Researcher: The target is a DUF3347 domain-containing protein from Croceibacter, with this sequence: MKNLQSIAIASVLVLNLMACKDAGETNKVEQVTSKEHKEEELSKTTELEFNNETSEQLFNSYLKIKDALVASNLKEANSGAKELKEVLGEDLKTVAIIQEAKTLEEARSQMPRLSDEIEELVSSSITSGAIYKQYCPMALNNTGGYWLSSEEKIINPYFGDKMLKCGKIDSKIQ

The starting binder is: MREEYKEKLEKVMEEEDYDEKAELFQDLMMEVFEETKDKEEKREYFKVMLSAVEKSEDEEFKDEYKDVVKYVIENL

Here is the predicted structure of the unmutated complex.
Amino acid sequence: MKNLQSIAIASVLVLNLMACKDAGETNKVEQVTSKEHKEEELSKTTELEFNNETSEQLFNSYLKIKDALVASNLKEANSGAKELKEVLGEDLKTVAIIQEAKTLEEARSQMPRLSDEIEELVSSSITSGAIYKQYCPMALNNTGGYWLSSEEKIINPYFGDKMLKCGKIDSKIQ
Amino acid sequence: MREEYKEKLEKVMEEEDYDEKAELFQDLMMEVFEETKDKEEKREYFKVMLSAVEKSEDEEFKDEYKDVVKYVIENL
């Protein structure tokens, strides 16, 4: 009889403590939601690194132009070209055209050549991660278009932000 | 339209996961574009793909790809 009473008493005490822990479990549910958010952020932290600050700045200014063209934002593309010019310390014809472009078509027409120029300037400086050279054969009136990304995900800069999973990884630059 | 392409298009339209559907459709468009030499034959294939997109009950897929396919057709 002592063992049965002890079990019953322990069960009651555990239930009371479980009520307090239930409040803590509600907090854990909120933490689970936070963990899903953190996991998404961790997947975005693929680390492209360069051995010098100039190469990093060149590529980041290039990405500003590319992302502006994805978003169909001509002003931001012009701004990114101005930044890229400042980092280069000289005028490339491609960069000058994008900086002064009055249409998205004009700016986008320069992206294949600019992508080649940036690849040449920064490829030997990569120490971690990769640059993905990507391609869509239907870009630029079906003549084809290249671009660079720090990510494998295809976000095409030639068609605007809503139209474009058209593309493939042409090469990986490490 | 070649039977091979029809089967791939059917697989695209049956796919329920948006990211997978989009990837499969992009792959099909690139394959048809690069493998089809004759411009009028290419146009006819892209018209079939456009029709399939326009009939899709997946509104996000339709909205994203309708204009892309139209652009390709217009520039052939």
């Amino acid at each position: 009889m002592k063992n049965l009473q002890s079990i019953a008493i322990a069960s009651v005490l555990v239930l009371n403590l479980m009520a307090c822990k239930d409040a803590g479990e509600t907090n854990k549910v909120e933490q689970v939601t936070s963990k899903e958010h953190k996991e998404e952020e961790l997947s975005k932290t693929t680390e492209l690194e360069f051995n010098n600050e100039t190469s990093e700045q060149l590529f980041n200014s290039y990405l500003k132009i590319k992302d502006a063209l994805v978003a169909s934002n001509l002003k931001e593309a012009n701004s990114g070209a101005k930044e890229l010019k400042e980092v280069l310390g000289e005028d490339l014809k491609t960069v000058a055209i994008i900086q002064e472009a009055k249409t998205l078509e004009e700016a986008r027409s320069q992206m294949p050549r600019l992508s080649d120029e940036i690849e040449e300037l920064v490829s030997s400086s990569i120490t971690s991660g990769a640059i993905y050279k990507q391609y869509c054969p239907m870009a630029l009136n079906n003549t084809g278009g290249y671009w660079l990304s720090s990510e494998e995900k295809i976000i095409n800069p030639y068609f605007g932000d809503k139209m474009l999973k058209c593309g493939k990884i042409d090469s990986k630059i490490q | 339209m070649r039977e091979e392409y029809k089967e791939k298009l059917e697989k695209v339209m049956e796919e329920e996961d948006y990211d997978e559907k989009a990837e499969l459709f992009q792959d099909l468009m690139m394959e048809v574009f690069e493998e089809t030499k004759d411009k009028e034959e290419k146009r006819e294939y892209f018209k079939v793909m456009l029709s399939a997109v326009e009939k899709s009950e997946d509104e996000e897929f339709k909205d994203e790809y309708k204009d892309v396919v139209k652009y390709v057709i217009e520039n052939l």

Modeller: Every structure and outcome here comes from prediction, not from measurement.

Researcher: The first trial puts p.Gln26Val and p.Glu34His into the binder. What happens?

Modeller: The modelled interface deteriorates, so the starting design remains the template, our best so far. In binder helix 2, Gln26 hydrogen-bonds to the backbone of target loop residues Lys165, Cys166 and Gly167. Valine has no polar side-chain atoms and merely rests against Gly167. His34 keeps Glu34's contact with target Pro137 but loses its salt bridge to Lys168. Either mutation could be responsible.

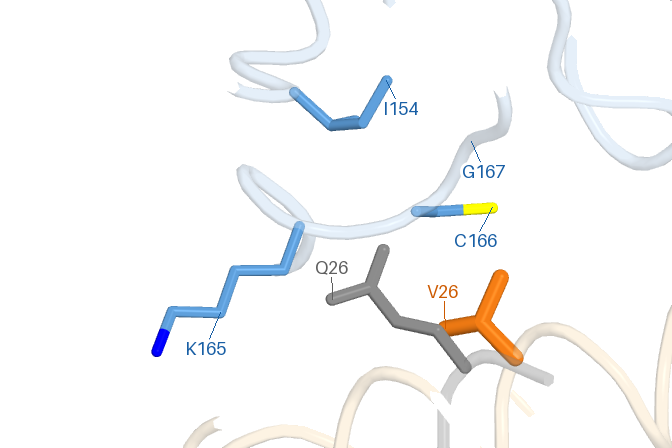
The p.Gln26Val site beside target Lys165, Cys166 and Gly167, with the old side chain gray, the new one orange and target residues blue. These views use one predicted model apiece and draw its polar contacts as dashes; the text follows the consensus of the predictions, so the two can differ.

Researcher: What about p.Phe33Ala with p.Glu64Met?

Modeller: That pair is computed to be unfavorable. Binder Phe33, in helix 2, covers target Pro137, Met138 and Asn142, while Glu64, in helix 4, lies against target Lys162. Removing the ring plausibly uncovers a nonpolar patch, but the variant cannot be placed reliably, and neither mutation is isolated.

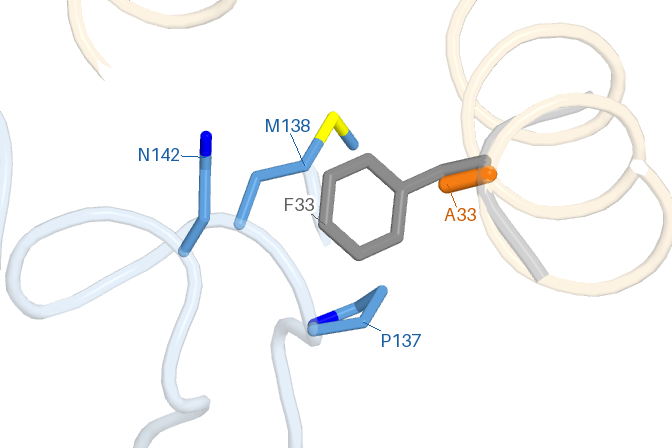
The p.Phe33Ala variant laid onto the template's pose, near target Pro137, Met138 and Asn142.

Researcher: And p.Phe46Val with p.Asp67Trp?

Modeller: The modelled interface deteriorates. Phe46 reaches target Met138 from binder helix 3, and the smaller valine loses that contact. Trp67 meets target Lys162, where aspartate had no lasting contact. The gain may not repay the lost hydrophobic packing.

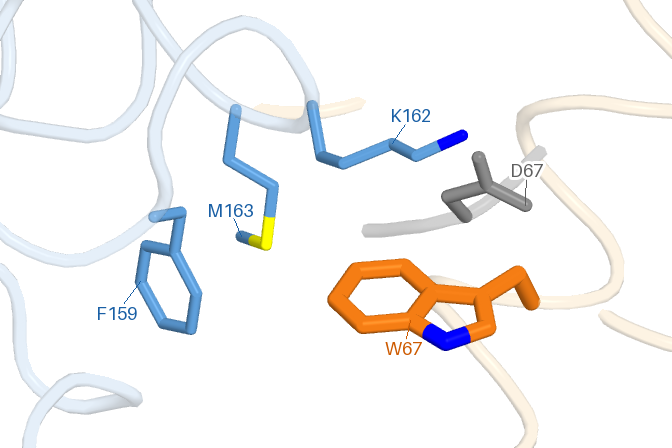
The p.Asp67Trp site with target Phe159, Lys162 and Met163.

Researcher: How does p.Glu64Gln fare?

Modeller: It is computed to be favorable and enters the template. Binder Gln64 still lies against target Lys162 and adds hydrogen bonds to the backbone of Asp161 and Lys162. An amide can donate hydrogen bonds to backbone carbonyls, which a charged carboxylate cannot, and that probably explains the gain.

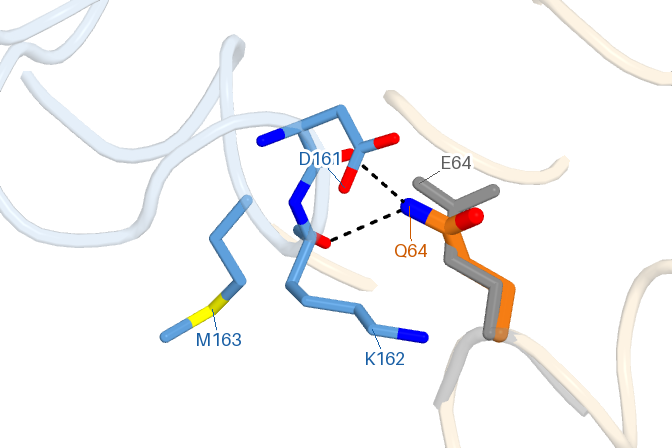
The p.Glu64Gln site near target Asp161, Lys162 and Met163, with the old binder laid onto the new pose.

Researcher: What do p.Met29Trp and p.Asn75Val do together?

Modeller: The modelled interface deteriorates sharply. Binder Met29 nestles against target Met138 and Met163, while binder Asn75 meets target Asn141 and Asn142. Tryptophan may be too bulky for the methionines, and valine poorly suited to the polar asparagines. Without a dependable pose for the variant, both ideas remain guesses.

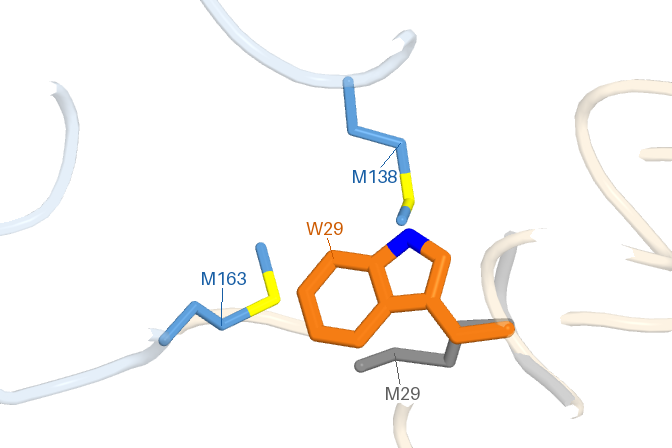
The p.Met29Trp variant overlaid on the template's pose, beside target Met138 and Met163.

Researcher: What comes of p.Phe33Lys with p.Val53Leu?

Modeller: They are computed to be strongly unfavorable, and the binder's placement becomes uncertain. Binder Val53 has no persistent target contact, so suspicion falls on swapping the ring over target Pro137 and Met138 for a charged chain. That agrees with the alanine trial, although leucine could also disturb the binder's own packing.

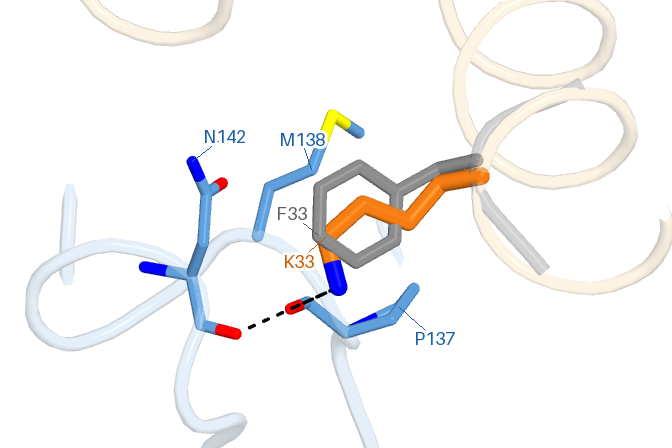
The p.Phe33Lys site with target Pro137, Met138 and Asn142.

Researcher: And p.Met30Lys by itself?

Modeller: The modelled interface deteriorates severely. In the template, binder Met30 fits against target Pro137, Gly167 and Lys168. No trustworthy pose emerges for lysine. It is similarly long and flexible, so the likely trouble is its charge, costly to bury and close to the target's positive Lys168.

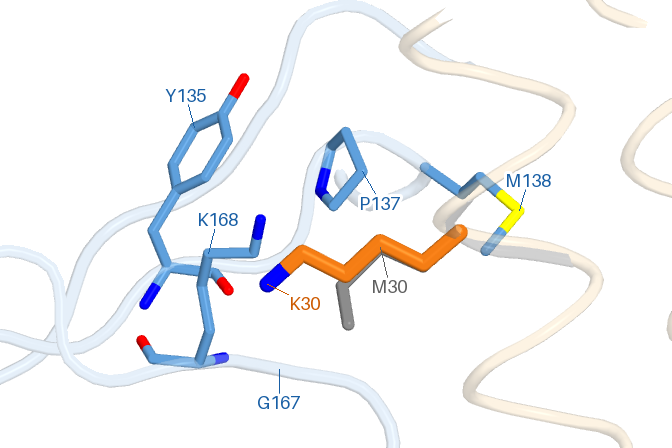
The p.Met30Lys variant laid onto the template's pose, near target Pro137, Gly167 and Lys168.

Researcher: How about p.Gln26Glu with p.Glu34Leu?

Modeller: The modelled interface improves, and both join the template. Like the glutamine before it, binder Glu26 hydrogen-bonds to the backbone of target Lys165 and Cys166 and touches Met163. Its negative charge may suit the nearby lysine. Binder Leu34 offers target Pro137 a nonpolar partner while giving up the salt bridge to Lys168, so that bridge appears dispensable. The credit cannot be divided between them.

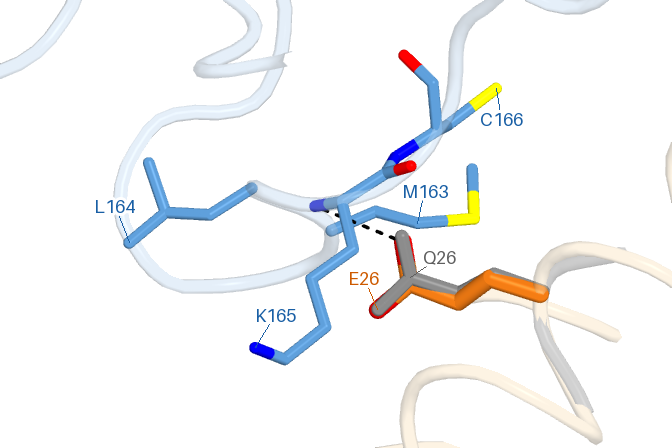
The p.Gln26Glu site with target Met163, Lys165 and Cys166.

Researcher: What does p.Glu26Asp do?

Modeller: This mutation is computed to be unfavorable. Binder Asp26 keeps the charge and the backbone hydrogen bonds to target Lys165 and Cys166, but its packing shifts from Met163 to Cys166. Being a carbon shorter, it may struggle to hold those bonds and reach the methionine at once.

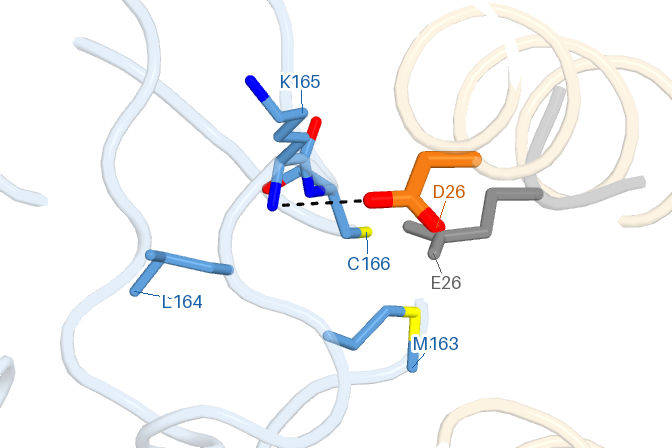
The p.Glu26Asp site beside target Met163, Lys165 and Cys166.

Researcher: And p.Met30Asn with p.Asn75Gly?

Modeller: Together they are computed to be highly unfavorable. Binder Asn30 still touches target Pro137 and gains a hydrogen bond to the Gly167 backbone, but loses methionine's packing against Gly167 and Lys168. Binder Gly75 keeps its backbone hydrogen bond to target Asn142, with no side chain to lay against Asn141 and Asn142. The new bond apparently cannot offset the lost packing, and glycine may also loosen helix 4.

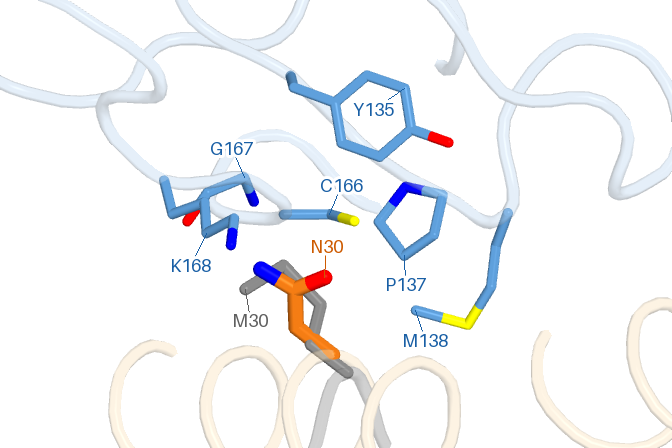
The p.Met30Asn site with target Pro137, Gly167 and Lys168.

Researcher: What happens with p.Tyr18Phe and p.Lys55Asn?

Modeller: The pair is computed to be favorable, and the template takes both. Neither binder position, 18 in helix 2 or 55 in helix 3, holds a stable target contact before or after. The contacts do not explain this result.

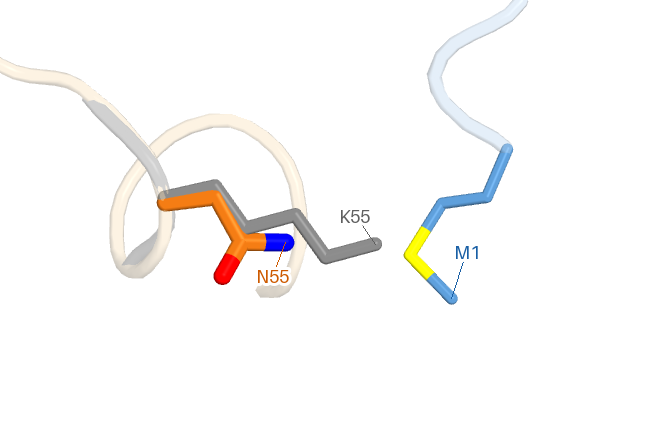
The p.Lys55Asn site and target Met1, with the old binder laid onto the new pose.

Researcher: How do p.Glu26Phe and p.Gln64Asp fare?

Modeller: The modelled interface deteriorates greatly. Binder Phe26 lies against target Met163, Lys165 and Cys166, but its ring cannot replace glutamate's hydrogen bonds. Binder Asp64 only grazes target Lys162 and loses glutamine's bonds too. A salt bridge appears between binder Glu23 and target Lys165, yet releasing the loop's backbone at both positions probably outweighs it.

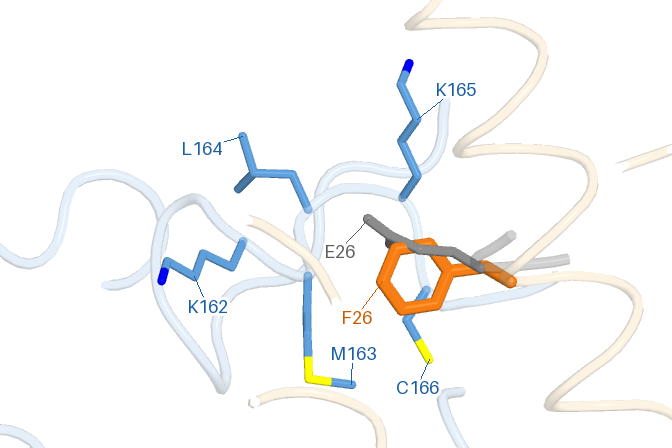
The p.Glu26Phe site with target Met163, Lys165 and Cys166.

Researcher: What about p.Gln64Ser?

Modeller: Serine is computed to be unfavorable. It hardly reaches target Lys162, and the hydrogen bonds to the Asp161 and Lys162 backbone disappear. A hydroxyl can donate a hydrogen bond, so this suggests that length matters as well as polarity.

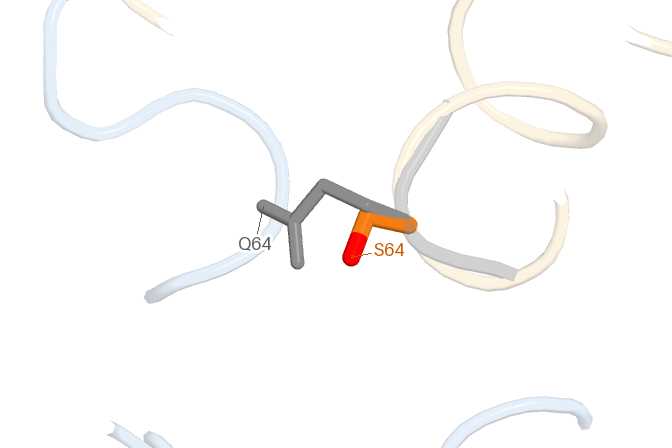
The p.Gln64Ser site, with the old binder laid onto the new pose and no target residue close enough to draw.

Researcher: And p.Glu14Arg combined with p.Glu26Asp?

Modeller: With these, the modelled interface deteriorates. Binder position 14, in helix 1, makes no lasting target contact either way. This time Asp26 keeps target Met163 and the bond to the Lys165 backbone but loses the bond to Cys166. Target Lys165 also gains a salt bridge with binder Glu23 and loses contact with binder Ala22. Aspartate again seems too short, though arginine may contribute.

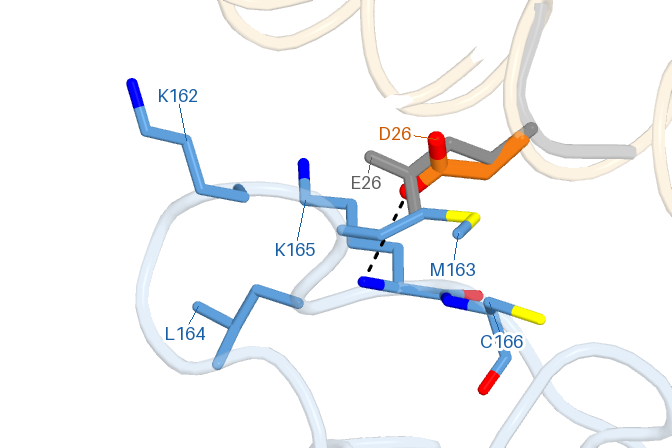
The p.Glu26Asp site with target Lys162 through Cys166.

Researcher: What is the outcome of p.Gln64Ala?

Modeller: It is computed to be unfavorable. Alanine's methyl group only brushes target Lys162 and cannot hydrogen-bond to the loop. Binder Tyr65 picks up a contact with target Met163, apparently too little to compensate for the missing amide.

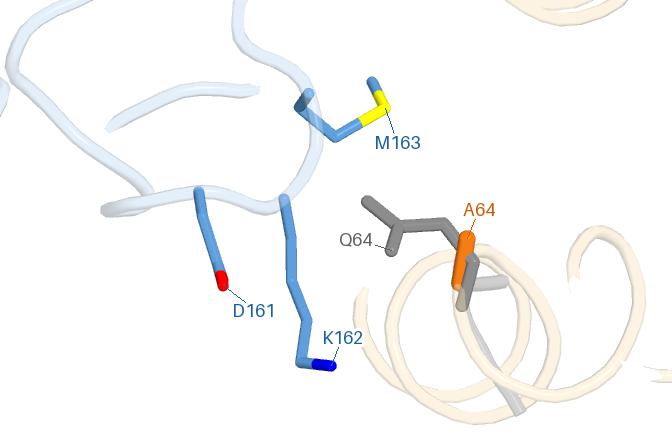
The p.Gln64Ala site beside target Asp161, Lys162 and Met163.

Researcher: How about p.Asp27Asn with p.Tyr71Lys?

Modeller: The modelled interface improves, and both are carried forward. Binder Asn27 just brushes target Lys165, where aspartate had no settled contact. Binder Tyr71 hydrogen-bonds to target Asn141 and rests against it and Phe159, whereas Lys71 scarcely reaches Asn141. Binder Tyr65 gains contact with target Met163, but it does so with p.Gln64Ala too. The contacts give no clear explanation, and neither mutation can be credited alone.

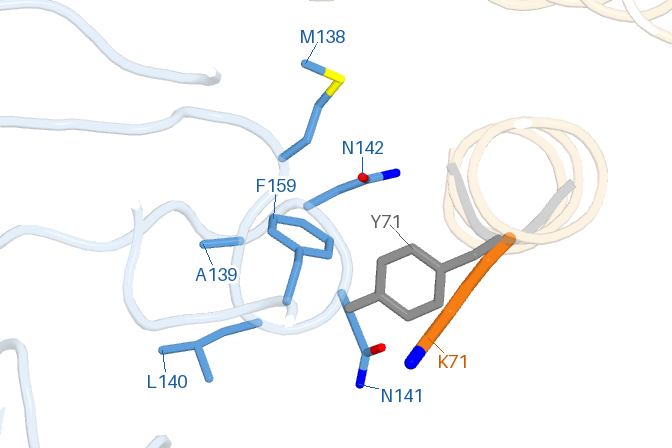
The p.Tyr71Lys site with target Asn141, Asn142 and Phe159.

Researcher: Which design is best overall?

Modeller: The one carrying p.Tyr18Phe, p.Gln26Glu, p.Asp27Asn, p.Glu34Leu, p.Lys55Asn, p.Glu64Gln and p.Tyr71Lys. Its modelled interface improves greatly on the start and is predicted with confidence. Its sequence is: MREEYKEKLEKVMEEEDFDEKAELFENLMMEVFLETKDKEEKREYFKVMLSAVENSEDEEFKDQYKDVVKKVIENL

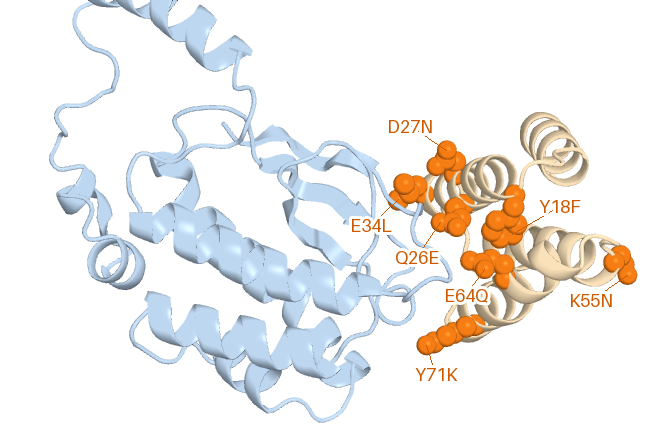
The whole final complex, with the target pale blue, the binder pale orange and side chains that differ from the start as orange spheres.

Researcher: What does this target want from a binder?

Modeller: The predictions favor nonpolar cover for target Pro137, Met138 and Met163, supplied by binder Met29, Met30, Phe33, Leu34 and Phe46, with Tyr65, Val68 and Val72 alongside. The evidence is most direct for Met30, the only one of these mutated alone.

They also favor polar side chains long enough to hydrogen-bond to the target's loop backbone: glutamate at binder position 26 for Lys165 and Cys166, and glutamine at 64 for Asp161 and Lys162. Binder Asn75 adds a polar partner for target Asn141 and Asn142, although its role is never isolated.

On the binder, the predictions argue against shortening 26 or 64, removing their hydrogen-bonding groups, or putting lysine at 30. Paired mutations also caution against asparagine at 30, tryptophan at 29 and losing the rings at 33 or 46. The Glu34 salt bridge and the Tyr71 contacts appear expendable when the hydrophobic patch stays covered and positions 26 and 64 hold the target's backbone.